# Mutating an antibody Fv against a YCII-related protein

The target was a YCII-related domain-containing protein from Actinomycetes, possibly a single domain of it. Every structure and binding outcome described here comes from computational prediction, not from measurement.

Target sequence: MSKTAAMAVFVVTYSYTADAEHRSAVRPVHREWLGTLPNLLVSGPTDADGAVLVFEGASAAEVDATVDQDPFVTDGSIVAERRTVGWTVVGGSLKDAFPTA

Starting Fv: VH: EVQLQESGPSLVKPSQTLSLTCSVTGDSITFALRSWIRKFPGNKLEYMGYILGEKLTFYHPSLKSRISITRDTSKNQYYLQLNSVTTEDTATYYCASGIFNVWGAGTTVTVSS VL: DIVLTQSPATLSVTPGDSVSLSCRASQSVGRKLHWYQQKSHESPRLLIKYASQSESGIPSRFSGSGSGTDFTLSINSVETEDFGMYFCQQHRSRPYTFGGGTKLEIK

Backbone model:
């Protein structure tokens, strides 16, 4: 069994711009791209014109490098603000589905 | 490592069509925003447009009647076509990717009779 | 189109000096402002993304600040390899636009 970097959980949030029509045009490429990501644990839009993406990764920088390639991000008119934070999963019915740090 | 390389003619006559190819290695072109940018004499940079996915394009409004950007994922290449060129289209043409963190080496195109 | 105005057009310095380059946007770009260096006969090189985030492999003497309409690229203790053109570029609104550049040259 090889030693690997400790895997942690990171939450990425998007706030979208008001250009919903263009976001909808890009969404198919964005969704196809999401399907290629082996370290994406769960994701979805919010009811506040945003999204949450939960990743497994070694660092926030690694997760940010992945997210920088998102079609929603490379088109600069869709995601207004983005935040990546480390997340310690300590409770809930799905707690054991997440890696522990 | 991702690398981009432009290829095409260095000299084009006025009224002809300029056609350039961007060849990409080290990454698939399928998902990234794939751009063309040119630099005029005098160091003015102009964003020309992009292709994202198979057919989603954006073109600079000043070029919209003359420009076409297409791609071929089987060759991992994307293309610039600029119709009806004039001497004002003389520039160094770059392909670029993503948030423009990777650029090709550039190719200088002169439009002259 | 969002116009980016860079100043000064030319900045003449001695190696070891610290300098600041300005980029002003005609309307807010939030933090979607990137800085590039271009030396003679080279393609542009991304230095700073999203106003203040250093690209991988960029020397720590380069830093960026600002948001909205007023942005600064700082170079602490200029080295001889730093001379060349510097461009800002906004990534907020299509068409994406570049500033006119600042030439950093040896005094």
């Amino acid at each position: 069994m090889s030693k690997t970097a400790a895997m942690a959980v990171f939450v990425v949030t998007y706030s979208y711009t008001a250009d919903a029509e263009h976001r909808s045009a890009v969404r198919p490429v964005h969704r196809e791209w999401l399907g290629t990501l082996p370290n994406l644990l769960v994701s979805g839009p919010t009811d506040a014109d945003g999204a949450v993406l939960v990743f497994e990764g070694a660092s926030a920088a690694e997760v940010d490098a992945t997210v920088d390639q998102d079609p929603f991000v490379t088109d600069g008119s869709i995601v207004a603000e983005r935040r990546t934070v480390g997340w310690t999963v300590v409770g809930g019915s799905l707690k054991d589905a997440f890696p522990t740090a | 490592e991702v690398q981009l390389q432009e290829s095409g003619p260095s000299l084009v006559k006025p009224s002809q069509t300029l056609s350039l190819t961007c060849s990409v290695t080290g990454d698939s072109i399928t998902f990234a925003l794939r751009s063309w940018i040119r630099k005029f004499p005098g160091n003015k940079l102009e964003y020309m447009g992009y292709i994202l996915g198979e057919k989603l394009t954006f073109y600079h409004p000043s070029l919209k009647s003359r420009i076409s950007i297409t791609r071929d994922t089987s060759k991992n290449q994307y293309y610039l076509q600029l119709n009806s060129v004039t001497t004002e289209d003389t520039a160094t043409y770059y392909c670029a990717s993503g948030i423009f963190n990777v650029w090709g080496a550039g190719t200088t195109v002169t439009v002259s009779s | 189109d969002i116009v980016l105005t860079q100043s000064p057009a030319t900045l003449s310095v001695t190696p070891g000096d610290s300098v600041s380059l300005s980029c002003r946007a005609s309307q807010s770009v939030g933090r979607k402002l990137h800085w590039y260096q271009q030396k003679s006969h080279e393609s542009p090189r991304l230095l700073i993304k999203y106003a203040s985030q250093s690209e991988s492999g960029i020397p720590s003497r380069f830093s960026g600040s600002g948001s909205g309409t007023d942005f600064t690229l700082s170079i602490n203790s200029v080295e001889t390899e730093d001379f060349g053109m510097y461009f800002c570029q906004q990534h907020r609104s299509r068409p994406y636009t570049f500033g006119g550049g600042t030439k950093l040259e040896i005094k």

Heavy- and light-chain residues carry the prefixes H: and L:, and target residues have none. Numbering is sequential along each chain.

In the starting design, the heavy chain lay against the target's helices. H:F31 packed on E32, W33 and T36, H:L52 on V26, V29 and P71, and H:L56 on A25 and V26. H:L33 rested on T74 and D75, and H:Y50 hydrogen-bonded to D75.

The light chain's contacts were more polar. L:K32, L:H91 and L:Y96 made hydrogen bonds to the backbone between T74 and V79, where a helix runs into a loop. L:K49 formed a salt bridge with D68, and L:R94 formed one with D19 while leaning on H22.

Each variant was built from, and compared with, the best design so far, called the template.

## L:Y96V

L:Y96V, in CDR-L3, was predicted to bind worse. The tyrosine had hydrogen-bonded to the backbone of G76, whereas valine made no lasting contact, and L:H91 lost its own bond to G76. Valine was probably too short to reach this loop.

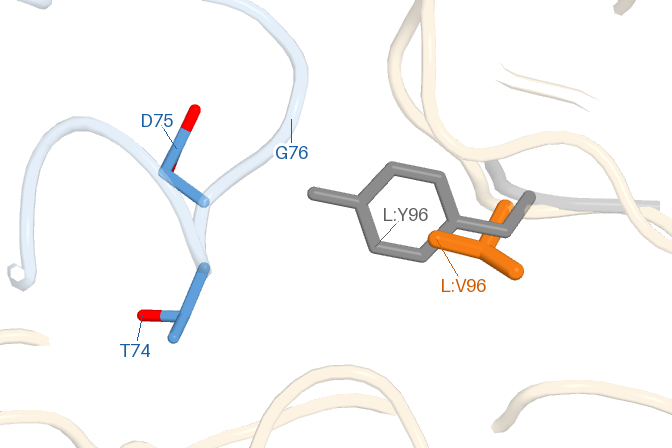
L:Y96V beside T74, D75 and G76, with the old side chain gray, the new one orange and the target's residues blue. Each close-up shows one of several predicted models, with close polar atoms joined by dashes; the text counts only contacts that most of the models share.

## L:K32N

The CDR-L1 mutation L:K32N improved predicted binding and entered the template. Lysine had bonded to the backbone of G76 and V79, and asparagine kept only the G76 bond.

Around it, L:R92 gained a hydrogen bond to the A80 backbone and L:Y96 one to the D75 backbone, while L:R94 switched its salt bridge from D19 to D75. L:H91 lost its G76 bond and H:L33 its packing on D75. The shorter side chain may have let neighbouring CDR-L3 settle more favourably.

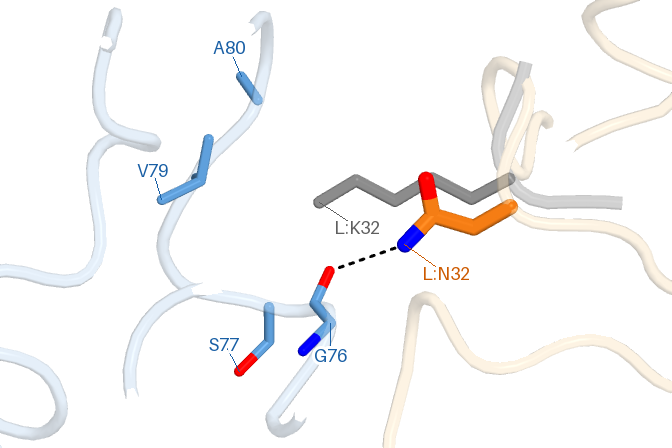
L:K32N with G76, S77, V79 and A80.

## H:I99Q/L:R94T

Together, H:I99Q in CDR-H3 and L:R94T in CDR-L3 were predicted to bind worse. Isoleucine had only grazed T74, glutamine packed on V73, and H:L33 regained D75. Threonine, however, kept none of the arginine's interactions: hydrogen bonds to H22 and S77, packing on H22 and the salt bridge with D75. That loss is a plausible cause, though the two mutations were not separated.

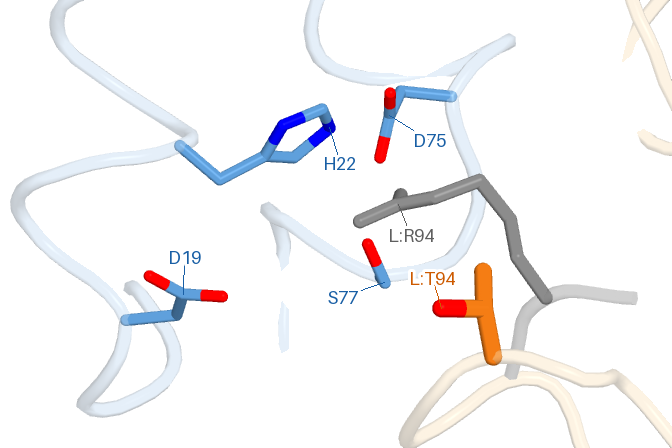
L:R94T with D19, H22, D75 and S77.

## L:R92W/L:R94Y

Predicted binding was far worse for L:R92W/L:R94Y, both in CDR-L3. L:R92 had hydrogen-bonded to the backbone of G76, V79 and A80, while L:R94 engaged H22, D75 and S77. The variant could not be placed reliably on the target. Bulky rings may fit poorly where flexible, charged side chains had followed the loop, but neither mutation can be blamed individually.

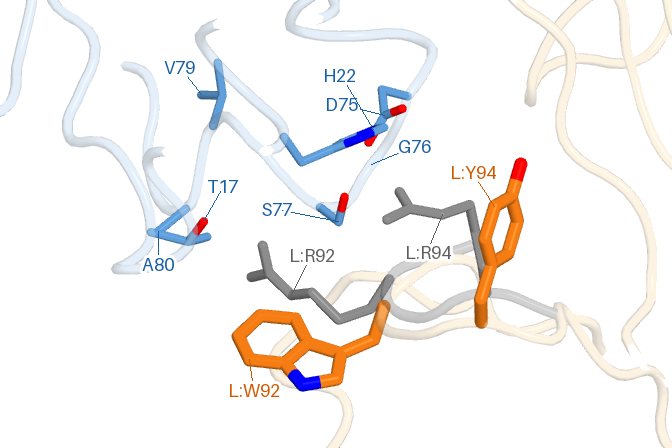
L:R92W/L:R94Y laid onto the template's pose, with T17, H22, D75, G76, S77, V79 and A80.

## H:T30P/L:Y96L

The variant H:T30P/L:Y96L was predicted to bind better and became the template. In CDR-H1, neither threonine nor proline held a contact with the target. In CDR-L3, leucine exchanged the tyrosine's bond to the D75 backbone for packing on G76.

H:I99 now packed on D68, L:N32 moved its bond from G76 to the A80 backbone, and the main chain of L:R92 bonded to that of G76. H:L52 lost contact with V26, and H:L56 with A25. Leucine reaches farther than valine, and proline might stiffen its loop, but the gain belongs to the pair.

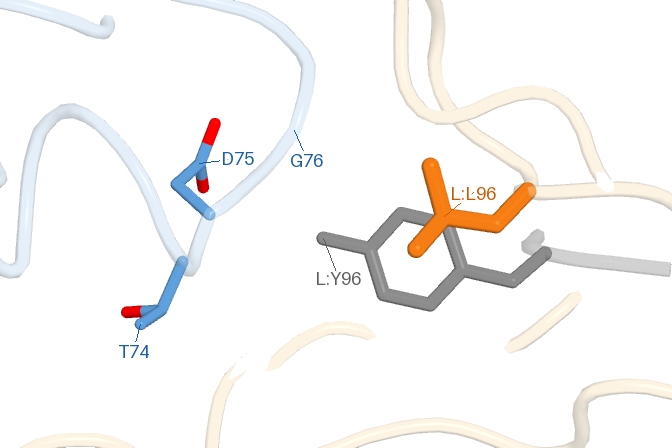
L:Y96L with T74, D75 and G76.

## L:K49H

At a framework position, L:K49H weakened predicted binding. Histidine packed on D68 and hydrogen-bonded to it, but the lysine's salt bridge was gone. L:Y50 gained a bond to the R82 backbone, while L:E55 ended up near the like-charged D68. The lysine's positive charge probably both attracted D68 and offset this repulsion, which a mostly neutral histidine would do poorly.

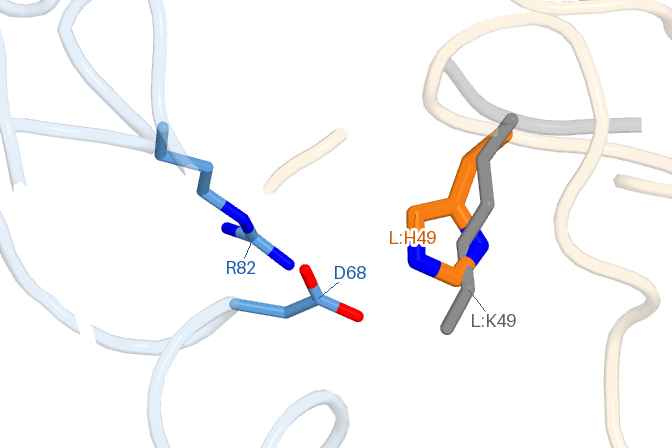
L:K49H with D68 and R82.

## H:L33Q/L:Y50K

Combining H:L33Q in CDR-H1 with L:Y50K in CDR-L2 gave far worse predicted binding. Glutamine retained the leucine's packing on T74 and added hydrogen bonds to the T74 and D75 backbone. Lysine lost the tyrosine's packing on R82. Either a positive charge near that arginine or the cost of burying a polar amide could have outweighed the new bonds.

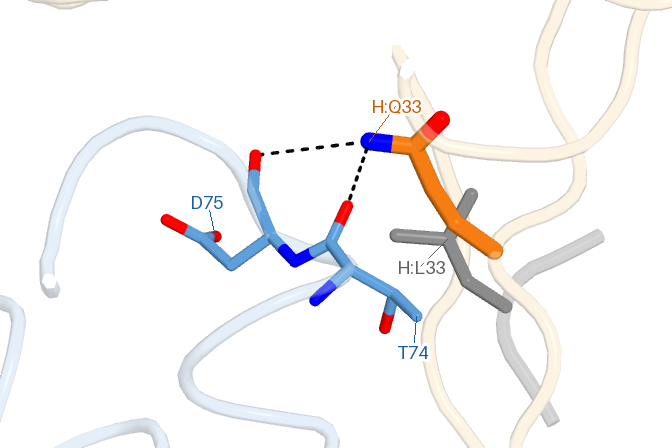
H:L33Q with T74 and D75.

## H:F31Y

H:F31Y, in CDR-H1, was predicted to bind about as well as the template and was not kept. Tyrosine preserved the packing on E32, W33 and T36, reached P71 and hydrogen-bonded to T36, while H:P30 gained contact with E32. The hydroxyl may merely have traded bonds to water for a bond to the target.

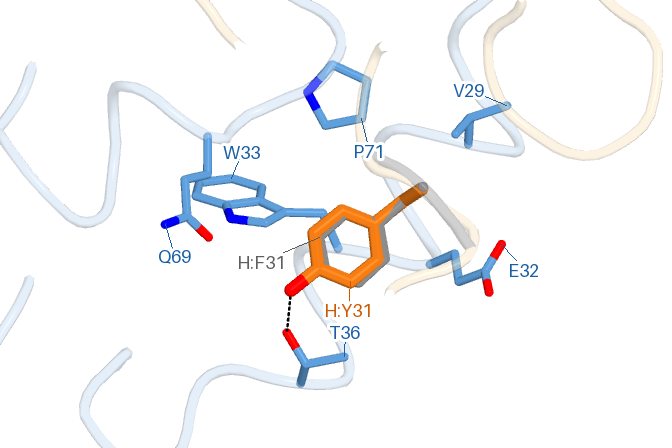
H:F31Y with V29, E32, W33, T36, Q69 and P71.

## L:H91R

With L:H91R in CDR-L3, the Fv was predicted to bind worse. Arginine kept the hydrogen bond to the T74 backbone but packed on T74 instead of G76. A compact ring probably suits this helix end better than a long, charged side chain.

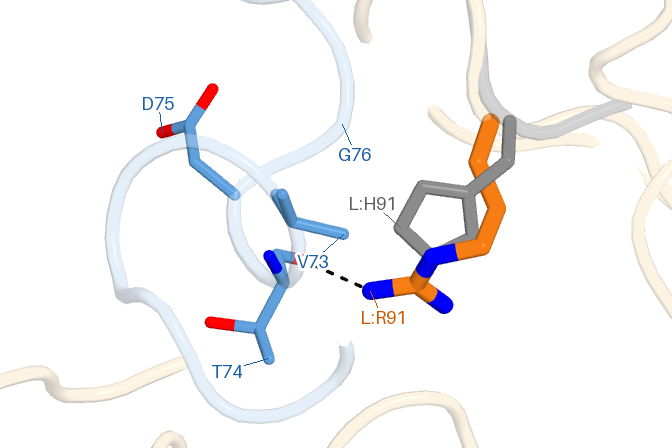
L:H91R with V73, T74, D75 and G76.

## H:F100L

H:F100L, in CDR-H3, was predicted to bind better and was carried forward. Neither residue had a persistent target contact. Elsewhere, L:L96 lost its packing on G76, and L:R94 lost a salt bridge with D19 that had re-formed in the template. These contacts do not explain the gain, which might reflect altered packing within the Fv.

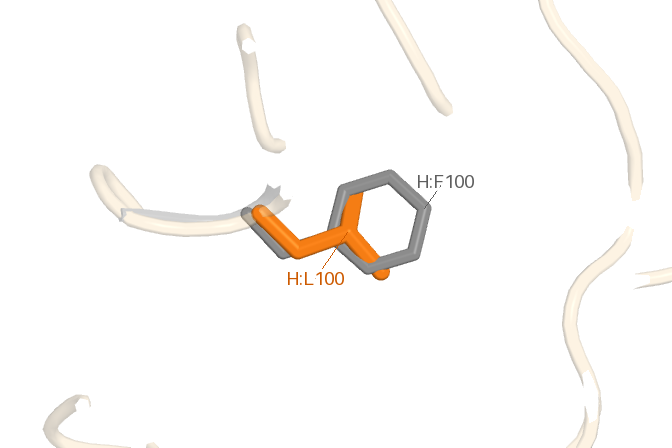
H:F100L, with no target residue close enough to be drawn.

## H:F31Y on the updated template

Made alongside H:L100, H:F31Y again left predicted binding essentially unchanged and was set aside. Tyrosine packed on E32, W33 and T36 just as phenylalanine had, this time without the hydrogen bond, and L:L96 regained G76. The shared aromatic ring seemed to be what this helix face needed.

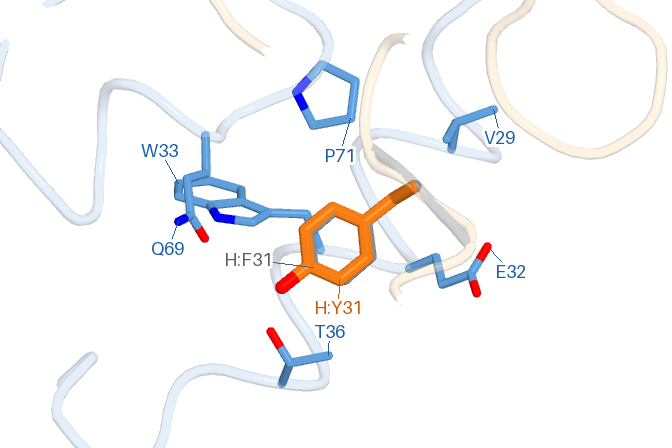
H:F31Y on the updated template, with V29, E32, W33, T36, Q69 and P71.

## L:R31I

Predicted binding fell with L:R31I in CDR-L1. The arginine had made no stable contact, isoleucine only brushed R82, and the salt bridge between L:R94 and D19 returned. Direct contacts offer little explanation, but the arginine may have attracted the nearby E81 from a distance.

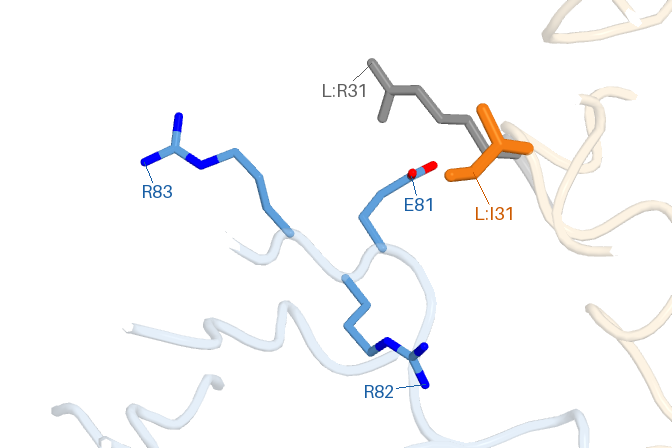
L:R31I with E81, R82 and R83.

## L:N32K

L:N32K, a return to the starting residue, was predicted to bind far worse. Lysine replaced the asparagine's bond to the A80 backbone with its original bonds to G76 and V79. L:H91 gained packing on T74 and L:R94 bridged to D19, but H:I99 left D68, L:Y50 left R82, and the main-chain bond between L:R92 and G76 disappeared. The longer side chain apparently secured its own contacts at the expense of others.

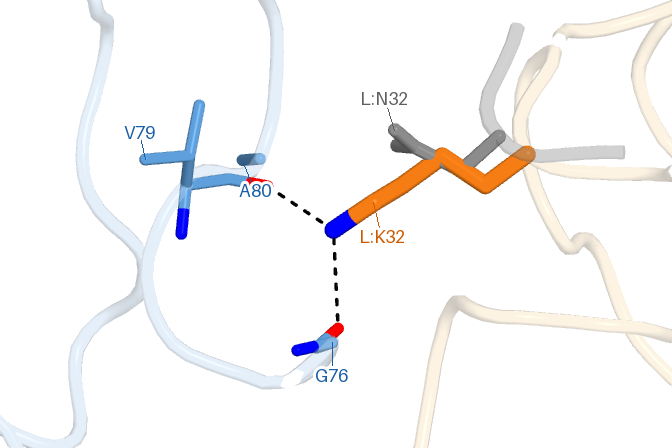
L:N32K with G76, V79 and A80.

## H:L52E

In CDR-H2, H:L52E caused a large drop in predicted binding. Leucine had packed on the nonpolar patch of V26, V29 and P71, and with glutamate no dependable binding pose emerged. Burying a carboxylate on this patch, near the acidic D75, would probably be costly.

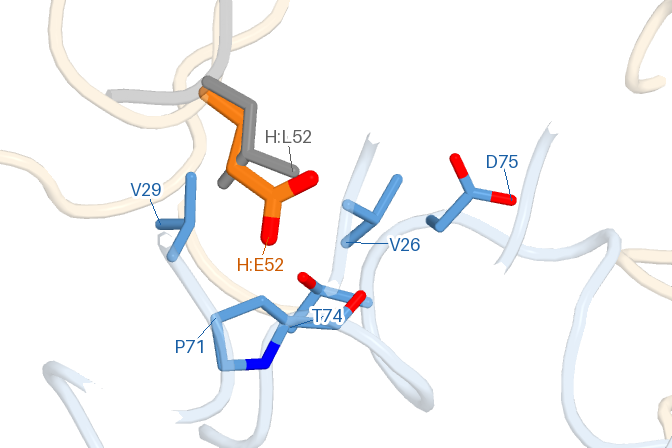
H:L52E laid onto the template's pose, with V26, V29, P71, T74 and D75.

## H:L33W

The CDR-H1 variant H:L33W was predicted to bind far worse. Leucine had rested against T74, but with tryptophan the position of the Fv on the target became uncertain. The indole ring was probably too large for this space.

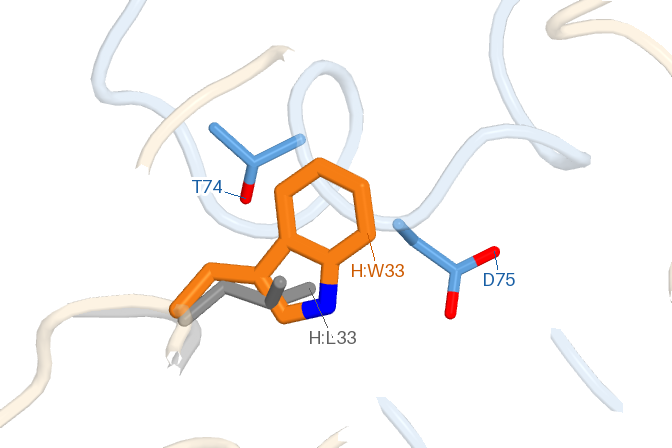
H:L33W with T74 and D75.

## L:R94I

L:R94I, in CDR-L3, made no clear difference to predicted binding, so arginine stayed. Isoleucine gave up the hydrogen bonds to H22 and S77 but still packed on both, and L:L96 regained G76. On this template, covering those residues seemed to matter more than charge. The smaller threonine, tried earlier with H:I99Q, had not covered them.

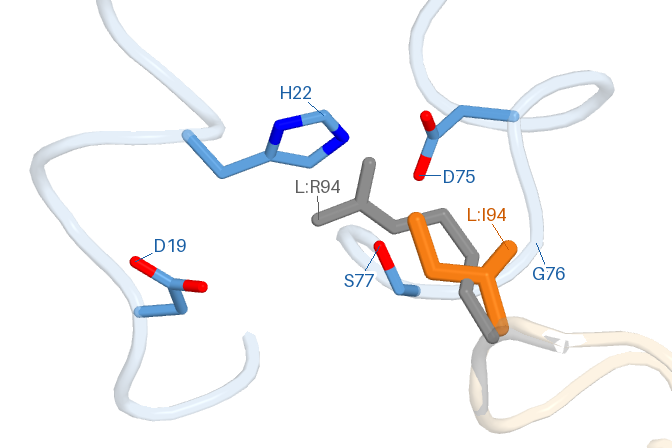
L:R94I with D19, H22, D75, G76 and S77.

## L:R31D

With L:R31D in CDR-L1, the design was predicted to bind far worse. Neither side chain held on to the target, so direct contacts give no reason. Electrostatics would fit both mutations here: removing the positive charge near E81 was unfavourable, and reversing it was more so.

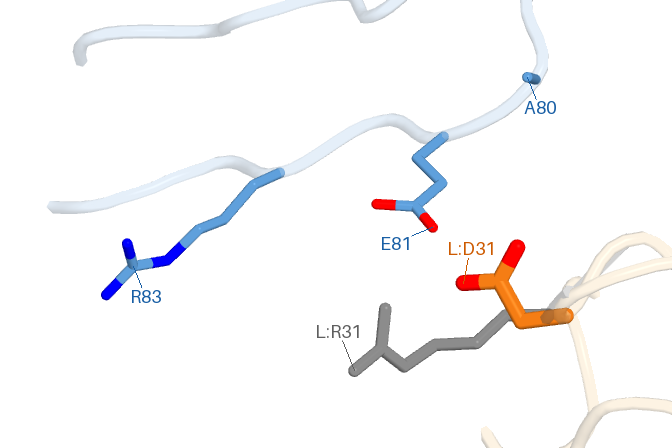
L:R31D with A80, E81 and R83.

## H:G53N

Predicted binding stayed about level with H:G53N in CDR-H2, and it was not adopted. Like glycine, asparagine only skimmed V29. H:L56 regained A25, while H:L52 lost V29 and P71, suggesting that the loop shifted without net benefit.

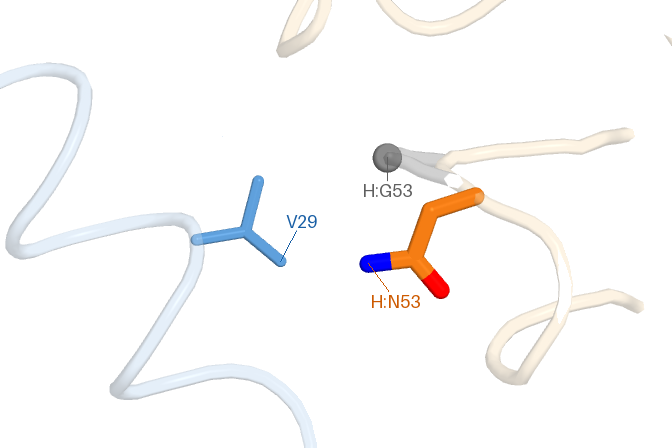
H:G53N with V29.

## The resulting design

The best design carried H:T30P, H:F100L, L:K32N and L:Y96L. It was predicted to bind far better than the starting Fv, with a confidently modelled interface.

Final Fv: VH: EVQLQESGPSLVKPSQTLSLTCSVTGDSIPFALRSWIRKFPGNKLEYMGYILGEKLTFYHPSLKSRISITRDTSKNQYYLQLNSVTTEDTATYYCASGILNVWGAGTTVTVSS VL: DIVLTQSPATLSVTPGDSVSLSCRASQSVGRNLHWYQQKSHESPRLLIKYASQSESGIPSRFSGSGSGTDFTLSINSVETEDFGMYFCQQHRSRPLTFGGGTKLEIK

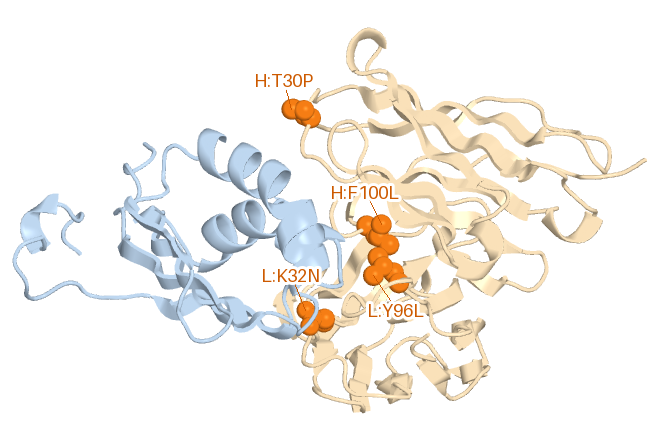
The whole final complex, with the target pale blue, the binder pale orange and the side chains that differ from the start as orange spheres.

## What the target wants from a binder

On the helices, the predictions favour nonpolar side chains of fitting size: phenylalanine or tyrosine at H:31 against E32, W33 and T36, leucine at H:52 on V26, V29 and P71, and leucine at H:33 beside T74. H:Y50 on D75, H:L56 on V26 and H:I99 on D68 and T74 completed the heavy-chain surface, although none was mutated alone.

From T74 to A80, they favour compact partners for the target's backbone, namely asparagine at L:32 and histidine at L:91. The main chain of L:R92 and L:S93 also bonded to G76, and L:Y50 packed on R82. At L:94, either arginine or isoleucine can cover H22 and S77. Positive charge is favoured at L:49, opposite D68, and apparently at L:31. Leucine is preferred at H:100 despite making no lasting contact, while H:P30 and L:L96 are supported only as a pair.

The predictions argue against an acid at H:52 or L:31, tryptophan at H:33, long basic side chains at L:32 or L:91, valine at L:96, and aromatic rings at L:92 and L:94 together.